Student: The site includes a loop bearing a phenylalanine, a large, oily side chain. What protein is this, and what are we starting with?

Tutor: It is a thioredoxin-like fold domain-containing protein from Chloroflexota, and the binder is an antibody Fv. All structures and effects here come from computation, with none measured in an experiment.

Student: Then these are the sequences, with numbering running sequentially along each chain.

Target: MNSETTAATEAAAGVAAGDTPPPPITLDIFITQHCGNCAYAHEVAADIRQRYPQIRVRLIDLQCTTEPIPEAVFATPTYLLNGRVWSLGNPSPTQIQETLATLCLH

Starting binder: VH: EVKLEESGGGLVQPGGSLKLSCAASGFTFSKYFMSWVRQTPDKRLELVAATDGGGSVAYYPDSVKGRFTISRDRAKNTLYLQMSSLKSEDTAMYYCTRGLPGSDYVFDYWGQGTLVTVSA VL: DIVMTQSQKFMSTSVGDRVTVTCKASQNIYNALAWYQQKPGQSPKGLIYSATNRLSGVPDRFIGSGSGTDFTLTISNVQSGDLAEYFCQQYVQQPITFGAGTKLELK

The predicted pose of the binder on its target:
């Protein structure tokens, strides 16, 4: 049932039926427009997308989202790596490298 | 009126343990990001622990990670800092702080502080 | 770690004057900067967040400005009660860090 034909996004159509890719590593970054340190979160997202293209990075604006907000998201920015809180506030460059370089070696 | 009252400080030997308490009143405790900030004798300020309103997530800098544990009792409106493996460089005034809504690492209210002295 | 530098440890001024306390970040912190006031024998008190926004109860004579790496706290019409130490703080990324403080003294 990959033919969700609303729209022109053919993301599911690009994957052959007999080739199941491993689950993506996901990084959800929860922000608001009133959050004083959320501007930098956009730059963190861009950097991670470039350096770790296997990670699906989403910036989720709590004021605009229709998705259920995970209970663990209480403050912004909050970073959830594979659904678990990874950083409360923006991570340091060292934390990014230590965690994501290790995770992406496998 | 927002009030934060710390207690539990004292003199302790290196390697010892101490538990600080912070009684909170005048606001809905469970809705606020809460932190411990210390001020060393040279007046330098350092965040040493922070937790969300539910107490489910915590942050610690590397200087105290593995040695300090922040917790909260939402029924008693009390924030705690359990300190272990204390070192002389942990000597400081320890402040309980409340996070500003929308900018949780901006500390809008501070308690009076409780002094911790780590000395042989 | 982001280093917050307050290059002047002490500043002298007179009642009614205008004084400017500076704070420099070692890298871009956007507007994620707060200022705190600590009067002698007291705990710190929040003054400014987001570089320019006064916290509740802070008089209009406290004016924050700057973005990026260079920030100032200006106190216009200095009062005798403004004798205090002033600290800047970045909160753009972990670990959050504070400047070493600037002590304001009245002449």
């Amino acid at each position: 049932m990959n033919s969700e034909t609303t729209a022109a996004t053919e993301a599911a159509a690009g994957v052959a039926a007999g080739d199941t890719p491993p689950p993506p590593i996901t990084l959800d970054i929860f922000i608001t427009q009133h959050c004083g340190n959320c501007a930098y979160a956009h730059e963190v997202a861009a950097d991670i997308r470039q350096r770790y293209p296997q990670i699906r990075v989403r910036l989720i604006d709590l004021q605009c989202t229709t998705e259920p907000i995970p209970e663990a998201v209480f403050a912004t920015p909050t970073y959830l790596l594979n659904g678990r809180v990874w950083s409360l506030g923006n991570p340091s460059p060292t934390q990014i490298q230590e965690t994501l370089a290790t995770l992406c070696l496998h | 009126e927002v009030k934060l009252e710390e207690s539990g400080g004292g003199l302790v030997q290196p390697g010892g343990s101490l538990k600080l308490s912070c009684a909170a009143s005048g606001f809905t405790f469970s809705k606020y990001f809460m932190s411990w900030v210390r001020q060393t004798p040279d007046k330098r300020l350092e965040l040493v622990a922070a937790t969300d309103g539910g107490g489910s997530v915590a942050y610690y800098p590397d200087s105290v990670k593995g040695r300090f544990t922040i917790s909260r009792d939402r029924a008693k409106n009390t924030l705690y800092l359990q300190m272990s493996s204390l070192k002389s460089e942990d000597t400081a005034m320890y402040y309980c702080t409340r996070g500003l809504p929308g900018s949780d690492y901006v500390f809008d209210y501070w308690g009076q502080g409780t002094l911790v002295t780590v000395s042989a | 770690d982001i280093v917050m530098t307050q290059s002047q440890k002490f500043m002298s001024t007179s009642v009614g004057d205008r004084v400017t306390v500076t704070c420099k970040a070692s890298q871009n912190i956007y507007n994620a900067l707060a200022w705190y006031q600590q009067k002698p024998g007291q705990s710190p008190k929040g003054l400014i967040y987001s570089a320019t926004n006064r916290l509740s109860g802070v008089p209009d004579r406290f004016i924050g400005s700057g973005s990026g790496t260079d920030f100032t706290l200006t106190i216009s019409n200095v009062q005798s009660g403004d004798l205090a130490e002033y600290f800047c703080q970045q909160y753009v990324q972990q670990p959050i860090t504070f400047g070493a403080g600037t002590k304001l003294e009245l002449k």

The starting binder is our reference until a candidate outranks it. In CDR-L1, light Tyr30 lies against target Ala39, Tyr40 and Glu43, and hydrogen-bonds to that glutamate. What does the replacement light Tyr30→Asn do?

Tutor: It ranks lower, and no reliable binding pose emerges. Asparagine can form hydrogen bonds, but it probably lacks the reach and broad ring needed to cover this target helix.

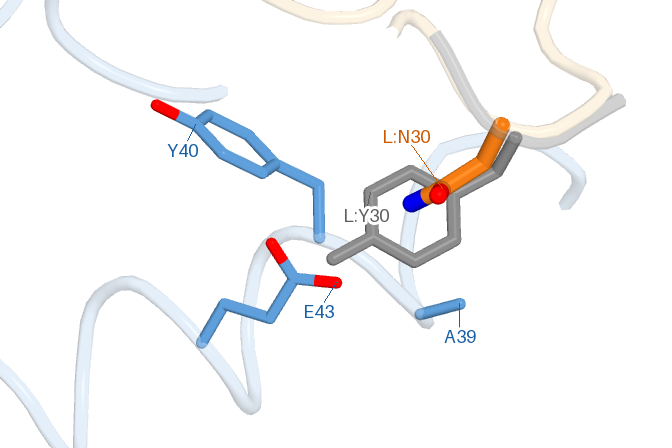
Light Tyr30→Asn by target Ala39, Tyr40 and Glu43, with the old side chain gray, the new one orange and target residues blue. These views use one predicted model apiece and draw its polar contacts as dashes; only those that persist from model to model count as bonds in the text.

Student: Heavy Ser103, in CDR-H3, only grazes target Gly36. What about heavy Ser103→Gln?

Tutor: The ranking is about the same, so serine stays. Glutamine hydrogen-bonds to the backbone of target Gly36, but light Tyr91 stops packing on that glycine, and light Gln93 on target Tyr40. Gain and losses may cancel.

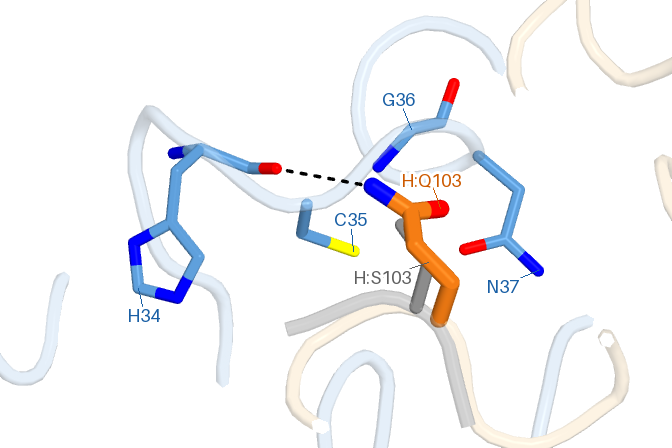
Heavy Ser103→Gln beside target His34, Cys35, Gly36 and Asn37.

Student: Light Ala32, in CDR-L1, rests on target Asn37. How does light Ala32→His fare?

Tutor: This candidate is predicted to bind more weakly, and its placement is uncertain. A ring may be too bulky where a methyl group already meets the target loop.

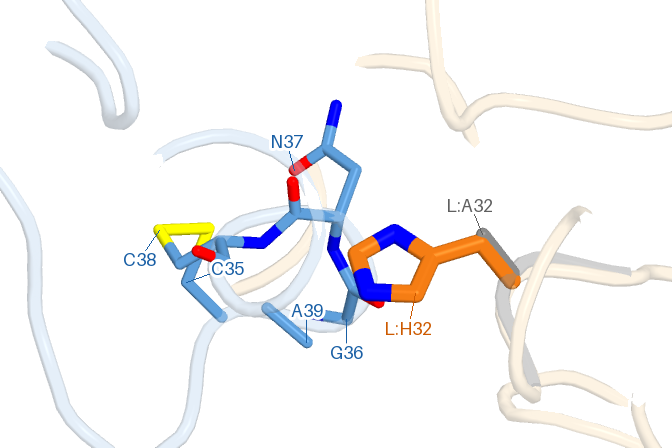
Light Ala32→His, overlaid on the reference pose, near target Gly36, Asn37 and Cys38.

Student: And light Ala32→Leu, a nonpolar side chain at that same contact with target Asn37?

Tutor: It also ranks lower, without a dependable pose. Since leucine and histidine differ chemically, their shared bulk is the likelier problem.

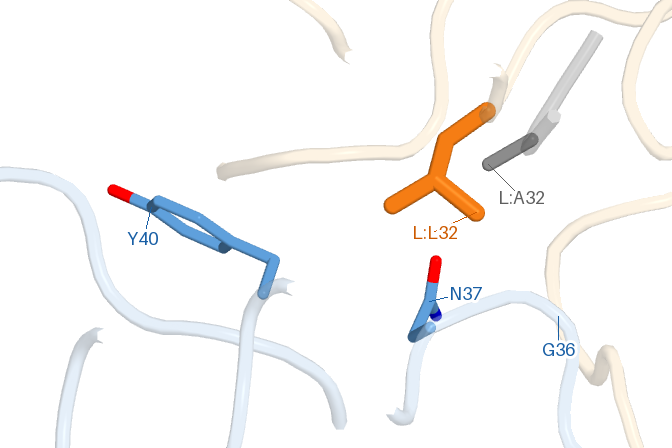
Light Ala32→Leu with target Gly36, Asn37 and Tyr40.

Student: Heavy Ser30, in CDR-H1, brushes target Phe74. What happens with heavy Ser30→Leu?

Tutor: There is no real change in rank, and the reference stands. Leucine could suit an aromatic partner, but it too only brushes the ring, apparently from too far away. Heavy Tyr105 gains packing on target Leu88, to no evident benefit.

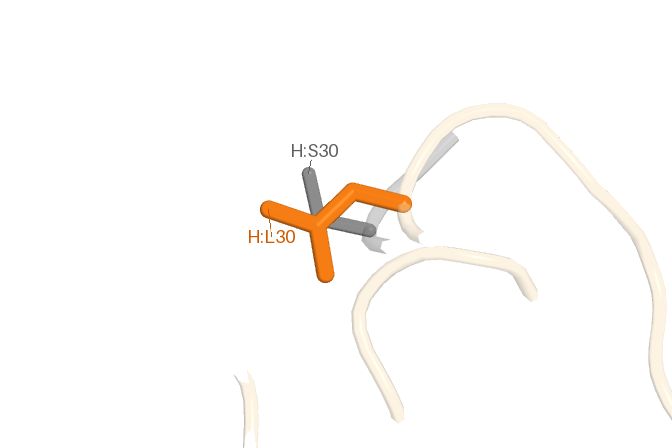
Heavy Ser30→Leu, with no target residue near enough to draw.

Student: In CDR-H2, heavy Val57 sits against Val85 and Leu88 on a target strand. How about heavy Val57→Phe?

Tutor: Predicted binding is weaker, and no pose can be trusted. Both side chains are hydrophobic, so shape is the likely issue: compact valine may fit where a long, rigid ring cannot.

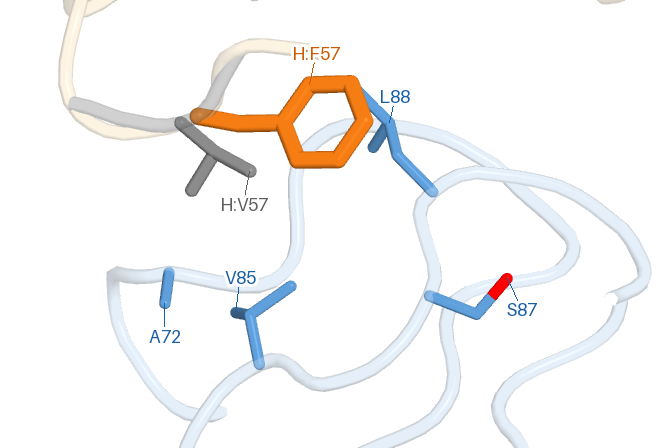
Heavy Val57→Phe, overlaid on the reference pose, near target Val85, Ser87 and Leu88.

Student: Light Asn31, in CDR-L1, makes glancing contact with target Gly36. What comes of light Asn31→Phe?

Tutor: It ranks below the reference, with no settled pose. So faint an original contact explains little, though the ring might crowd the target or disturb its own loop.

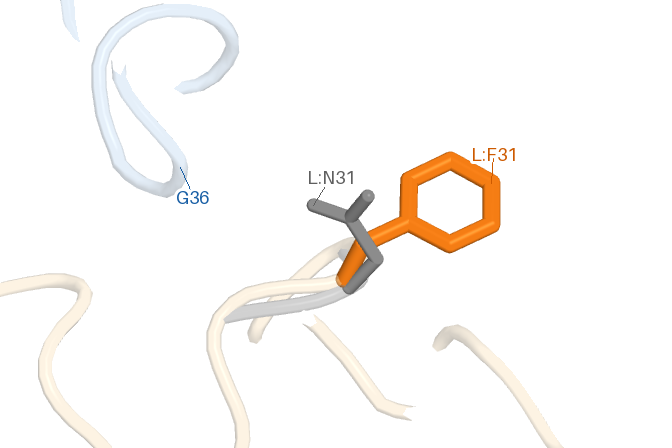
Light Asn31→Phe, overlaid on the reference pose, beside target Gly36.

Student: Back at light Ala32, which touches target Asn37, what does light Ala32→Arg give?

Tutor: Another lower ranking and another uncertain pose. Aromatic, aliphatic and charged replacements all lose to alanine, which suggests there is little room here.

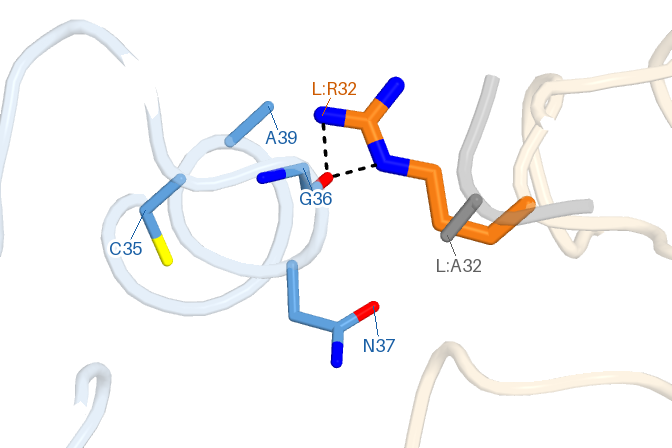
Light Ala32→Arg among target Cys35, Gly36, Asn37 and Ala39.

Student: Light Gln94, in CDR-L3, hydrogen-bonds to the backbone of target Leu88, while its own backbone bonds to that of target Asn90. What about light Gln94→Lys?

Tutor: This candidate is predicted to bind more tightly and becomes the reference. Lysine keeps both bonds and adds one to target Ser87, probably helped by its long reach and hydrogen-donating tip. Elsewhere, heavy Phe33 now packs on target Phe74, heavy Gly102 makes a backbone-to-backbone bond with target Thr76, and heavy Asp104 bonds to the backbone of target Gly89. Light Tyr30 loses its bond to target Glu43. The benefit may therefore come partly from the whole interface settling differently.

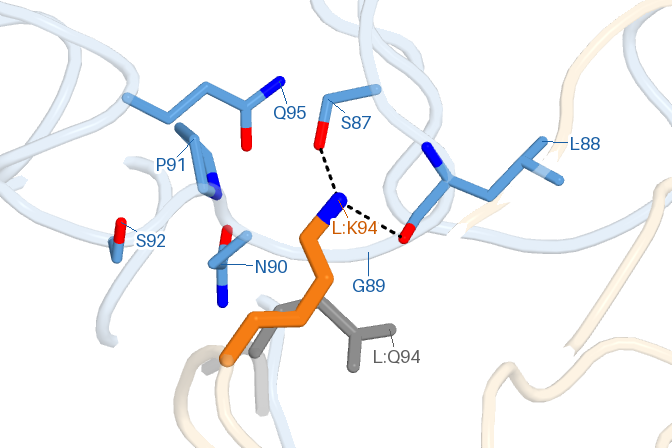
Light Gln94→Lys with target Ser87, Leu88, Gly89 and Asn90.

Student: Next door, light Gln93 packs against target Tyr40 and hydrogen-bonds to it. How does light Gln93→His compare?

Tutor: It ranks higher, so the reference now carries light His93 and Lys94. Histidine gives up that hydrogen bond but packs on target Tyr40 and Asn90, and light Tyr30 regains its bond to target Glu43. A flat ring plausibly fits this surface better than a flexible amide.

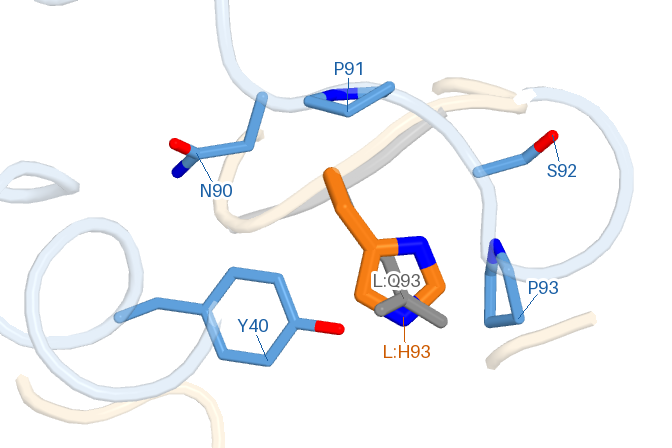
Light Gln93→His near target Tyr40, Asn90 and Pro93.

Student: Light Ser50, in CDR-L2, skims target His34 and Gly36. What is the result of light Ser50→Leu?

Tutor: Weaker binding is predicted. Leucine does pack on target Gly36, so the contacts don't explain the drop. Perhaps an oily side chain is a poor partner for the polar backbone there.

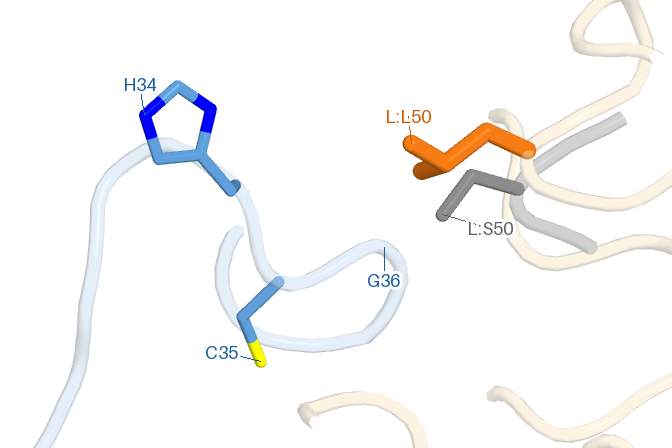
Light Ser50→Leu by target His34, Cys35 and Gly36.

Student: Light Tyr91, in CDR-L3, leans on target Asn37 and hydrogen-bonds to it through its own backbone. And with light Tyr91→Ile?

Tutor: The two rank about level, and tyrosine stays. Isoleucine preserves both the packing and the backbone bond, so the aromatic ring seems dispensable.

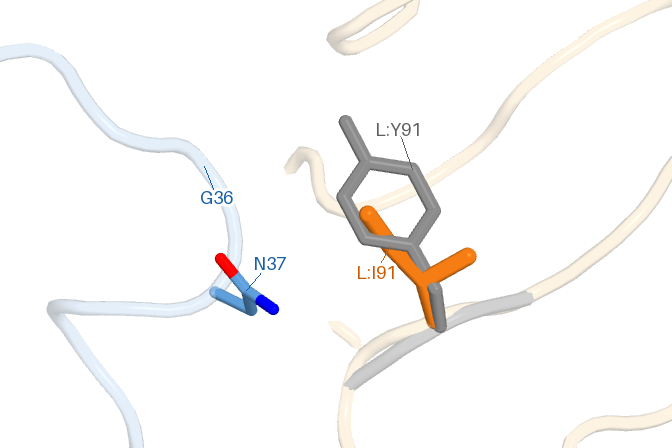
Light Tyr91→Ile with target Gly36 and Asn37.

Student: Light Val92 presses on target Tyr40, and its backbone bonds to target Asn90. What does light Val92→Gly do?

Tutor: It ranks far lower, with no credible pose. Glycine removes the side chain that meets the target ring, and its flexibility may also loosen the CDR-L3 backbone that supplies several hydrogen bonds.

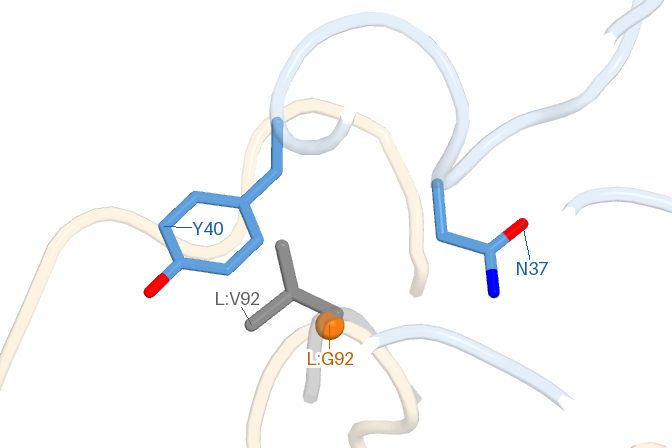
Light Val92→Gly, overlaid on the reference pose, near target Asn37 and Tyr40.

Student: Heavy Tyr105, in CDR-H3, packs on target Leu88 and hydrogen-bonds to its backbone. How does heavy Tyr105→Leu turn out?

Tutor: Predicted binding is essentially unchanged, and the reference holds. Leucine only grazes target Leu88 and Gly89, and heavy Asp104 stops packing on that glycine. Those contacts evidently add little, perhaps because light Lys94 also bonds to the target Leu88 backbone.

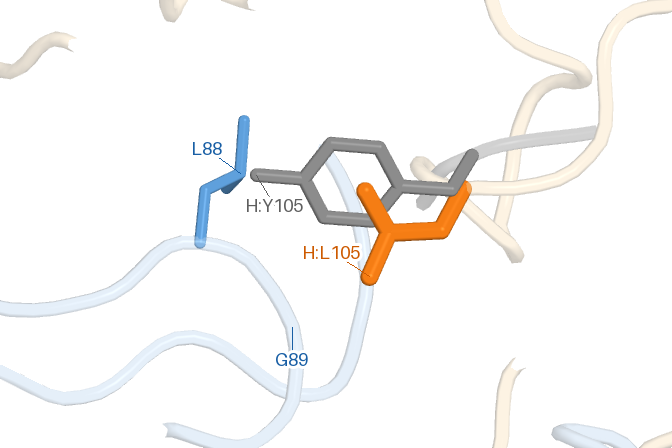
Heavy Tyr105→Leu beside target Leu88 and Gly89.

Student: Heavy Gly53, in CDR-H2, is just within reach of target Phe74. What about heavy Gly53→Lys?

Tutor: The candidate ranks lower. Lysine packs on target Phe74 and bonds to its backbone, but heavy Asp52 loses its packing on target Leu88, and heavy Gly102 and Asp104 lose their bonds to target Thr76 and Gly89. The added side chain probably nudges the heavy chain out of position.

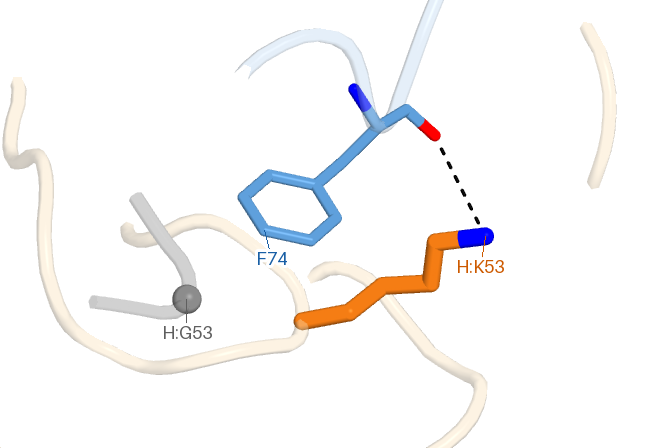
Heavy Gly53→Lys next to target Phe74.

Student: In the present reference, light Tyr30 covers target Ala39 and Tyr40 and bonds to target Glu43. How does light Tyr30→Asn fare in this setting?

Tutor: It is predicted to bind much more weakly, again without a trustworthy pose. The CDR-L3 replacements apparently cannot stand in for the tyrosine's hold on the helix.

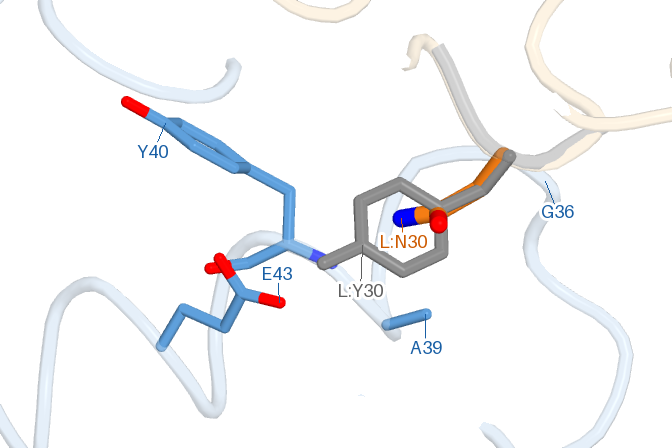
Light Tyr30→Asn, overlaid on the reference pose, near target Ala39, Tyr40 and Glu43.

Student: Heavy Asp104, in CDR-H3, touches target Gly89 and hydrogen-bonds to its backbone. What follows from heavy Asp104→Phe?

Tutor: It ranks higher and takes over as the reference. The hydrogen bond goes, as does the packing of heavy Tyr105 on target Leu88, but the new ring lies against target Phe74, Ala75, Thr76, Pro77, Leu88 and Gly89. This patch is largely nonpolar, so covering it with a ring is probably worth more than a bond from a charged group that is costly to strip of water.

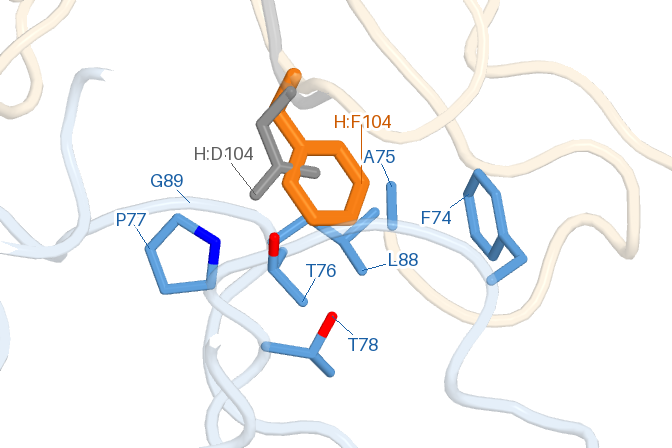
Heavy Asp104→Phe among target Phe74, Ala75, Thr76, Pro77, Leu88 and Gly89.

Student: Heavy Val106, further along CDR-H3, has no consistent contact with the target. What of heavy Val106→Ile?

Tutor: The ranking hardly moves, so valine stays. Isoleucine makes no lasting contact either, which likely explains the indifference.

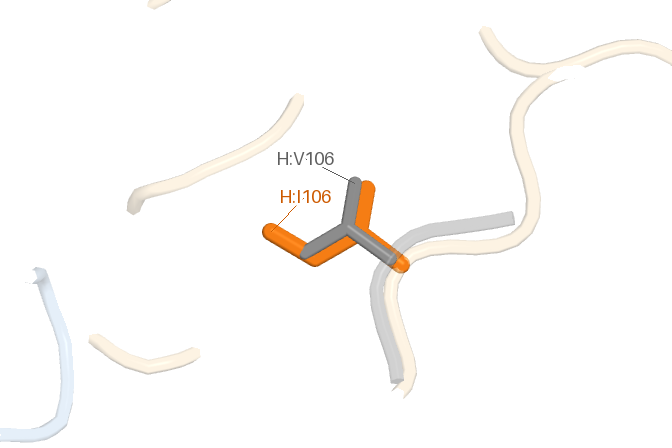
Heavy Val106→Ile, with no target residue close enough to show.

Student: Which design is best overall?

Tutor: The one combining light Gln94→Lys, light Gln93→His and heavy Asp104→Phe. It ranks far higher than the start, though its predicted interface is only moderately confident.

Its sequence is: VH: EVKLEESGGGLVQPGGSLKLSCAASGFTFSKYFMSWVRQTPDKRLELVAATDGGGSVAYYPDSVKGRFTISRDRAKNTLYLQMSSLKSEDTAMYYCTRGLPGSFYVFDYWGQGTLVTVSA VL: DIVMTQSQKFMSTSVGDRVTVTCKASQNIYNALAWYQQKPGQSPKGLIYSATNRLSGVPDRFIGSGSGTDFTLTISNVQSGDLAEYFCQQYVHKPITFGAGTKLELK

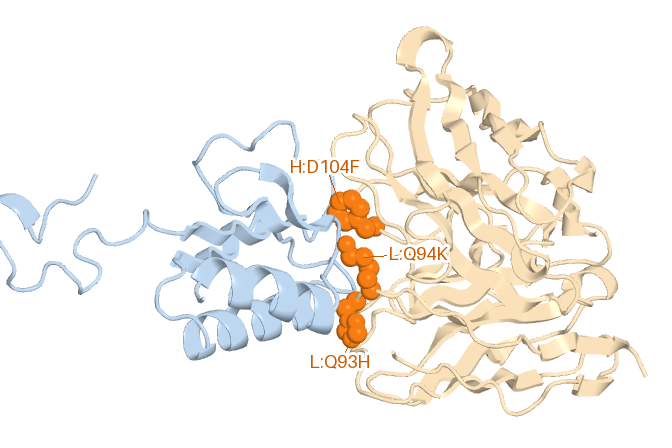
The whole final complex, with the target pale blue, the binder pale orange and side chains that differ from the start as orange spheres.

Student: So what does this target want from a binder?

Tutor: The predictions favor an aromatic ring at heavy 104, covering the patch formed by target Phe74 to Pro77, Leu88 and Gly89. Heavy Phe33 and Asp52 also pack on target Phe74 and Leu88, with compact heavy Val57 against target Val85 and Leu88.

Around target Tyr40, they favor light Tyr30, which also bonds to target Glu43, valine at light 92, and histidine at light 93, which in the final model also meets target Asn90 and Pro93. Light 94 suits a long hydrogen-bond donor such as lysine, reaching target Ser87 and the Leu88 backbone. Backbone bonds from light 91, 92 and 94 hold target Asn37 and Asn90, while the side chains at light 91 and heavy 105 seem more forgiving.

The predictions disfavor trimming light Tyr30 or Val92, and adding bulk at light 31, 32 and 50 or heavy 53 and 57. Above all, keep light 32 small where it meets target Asn37.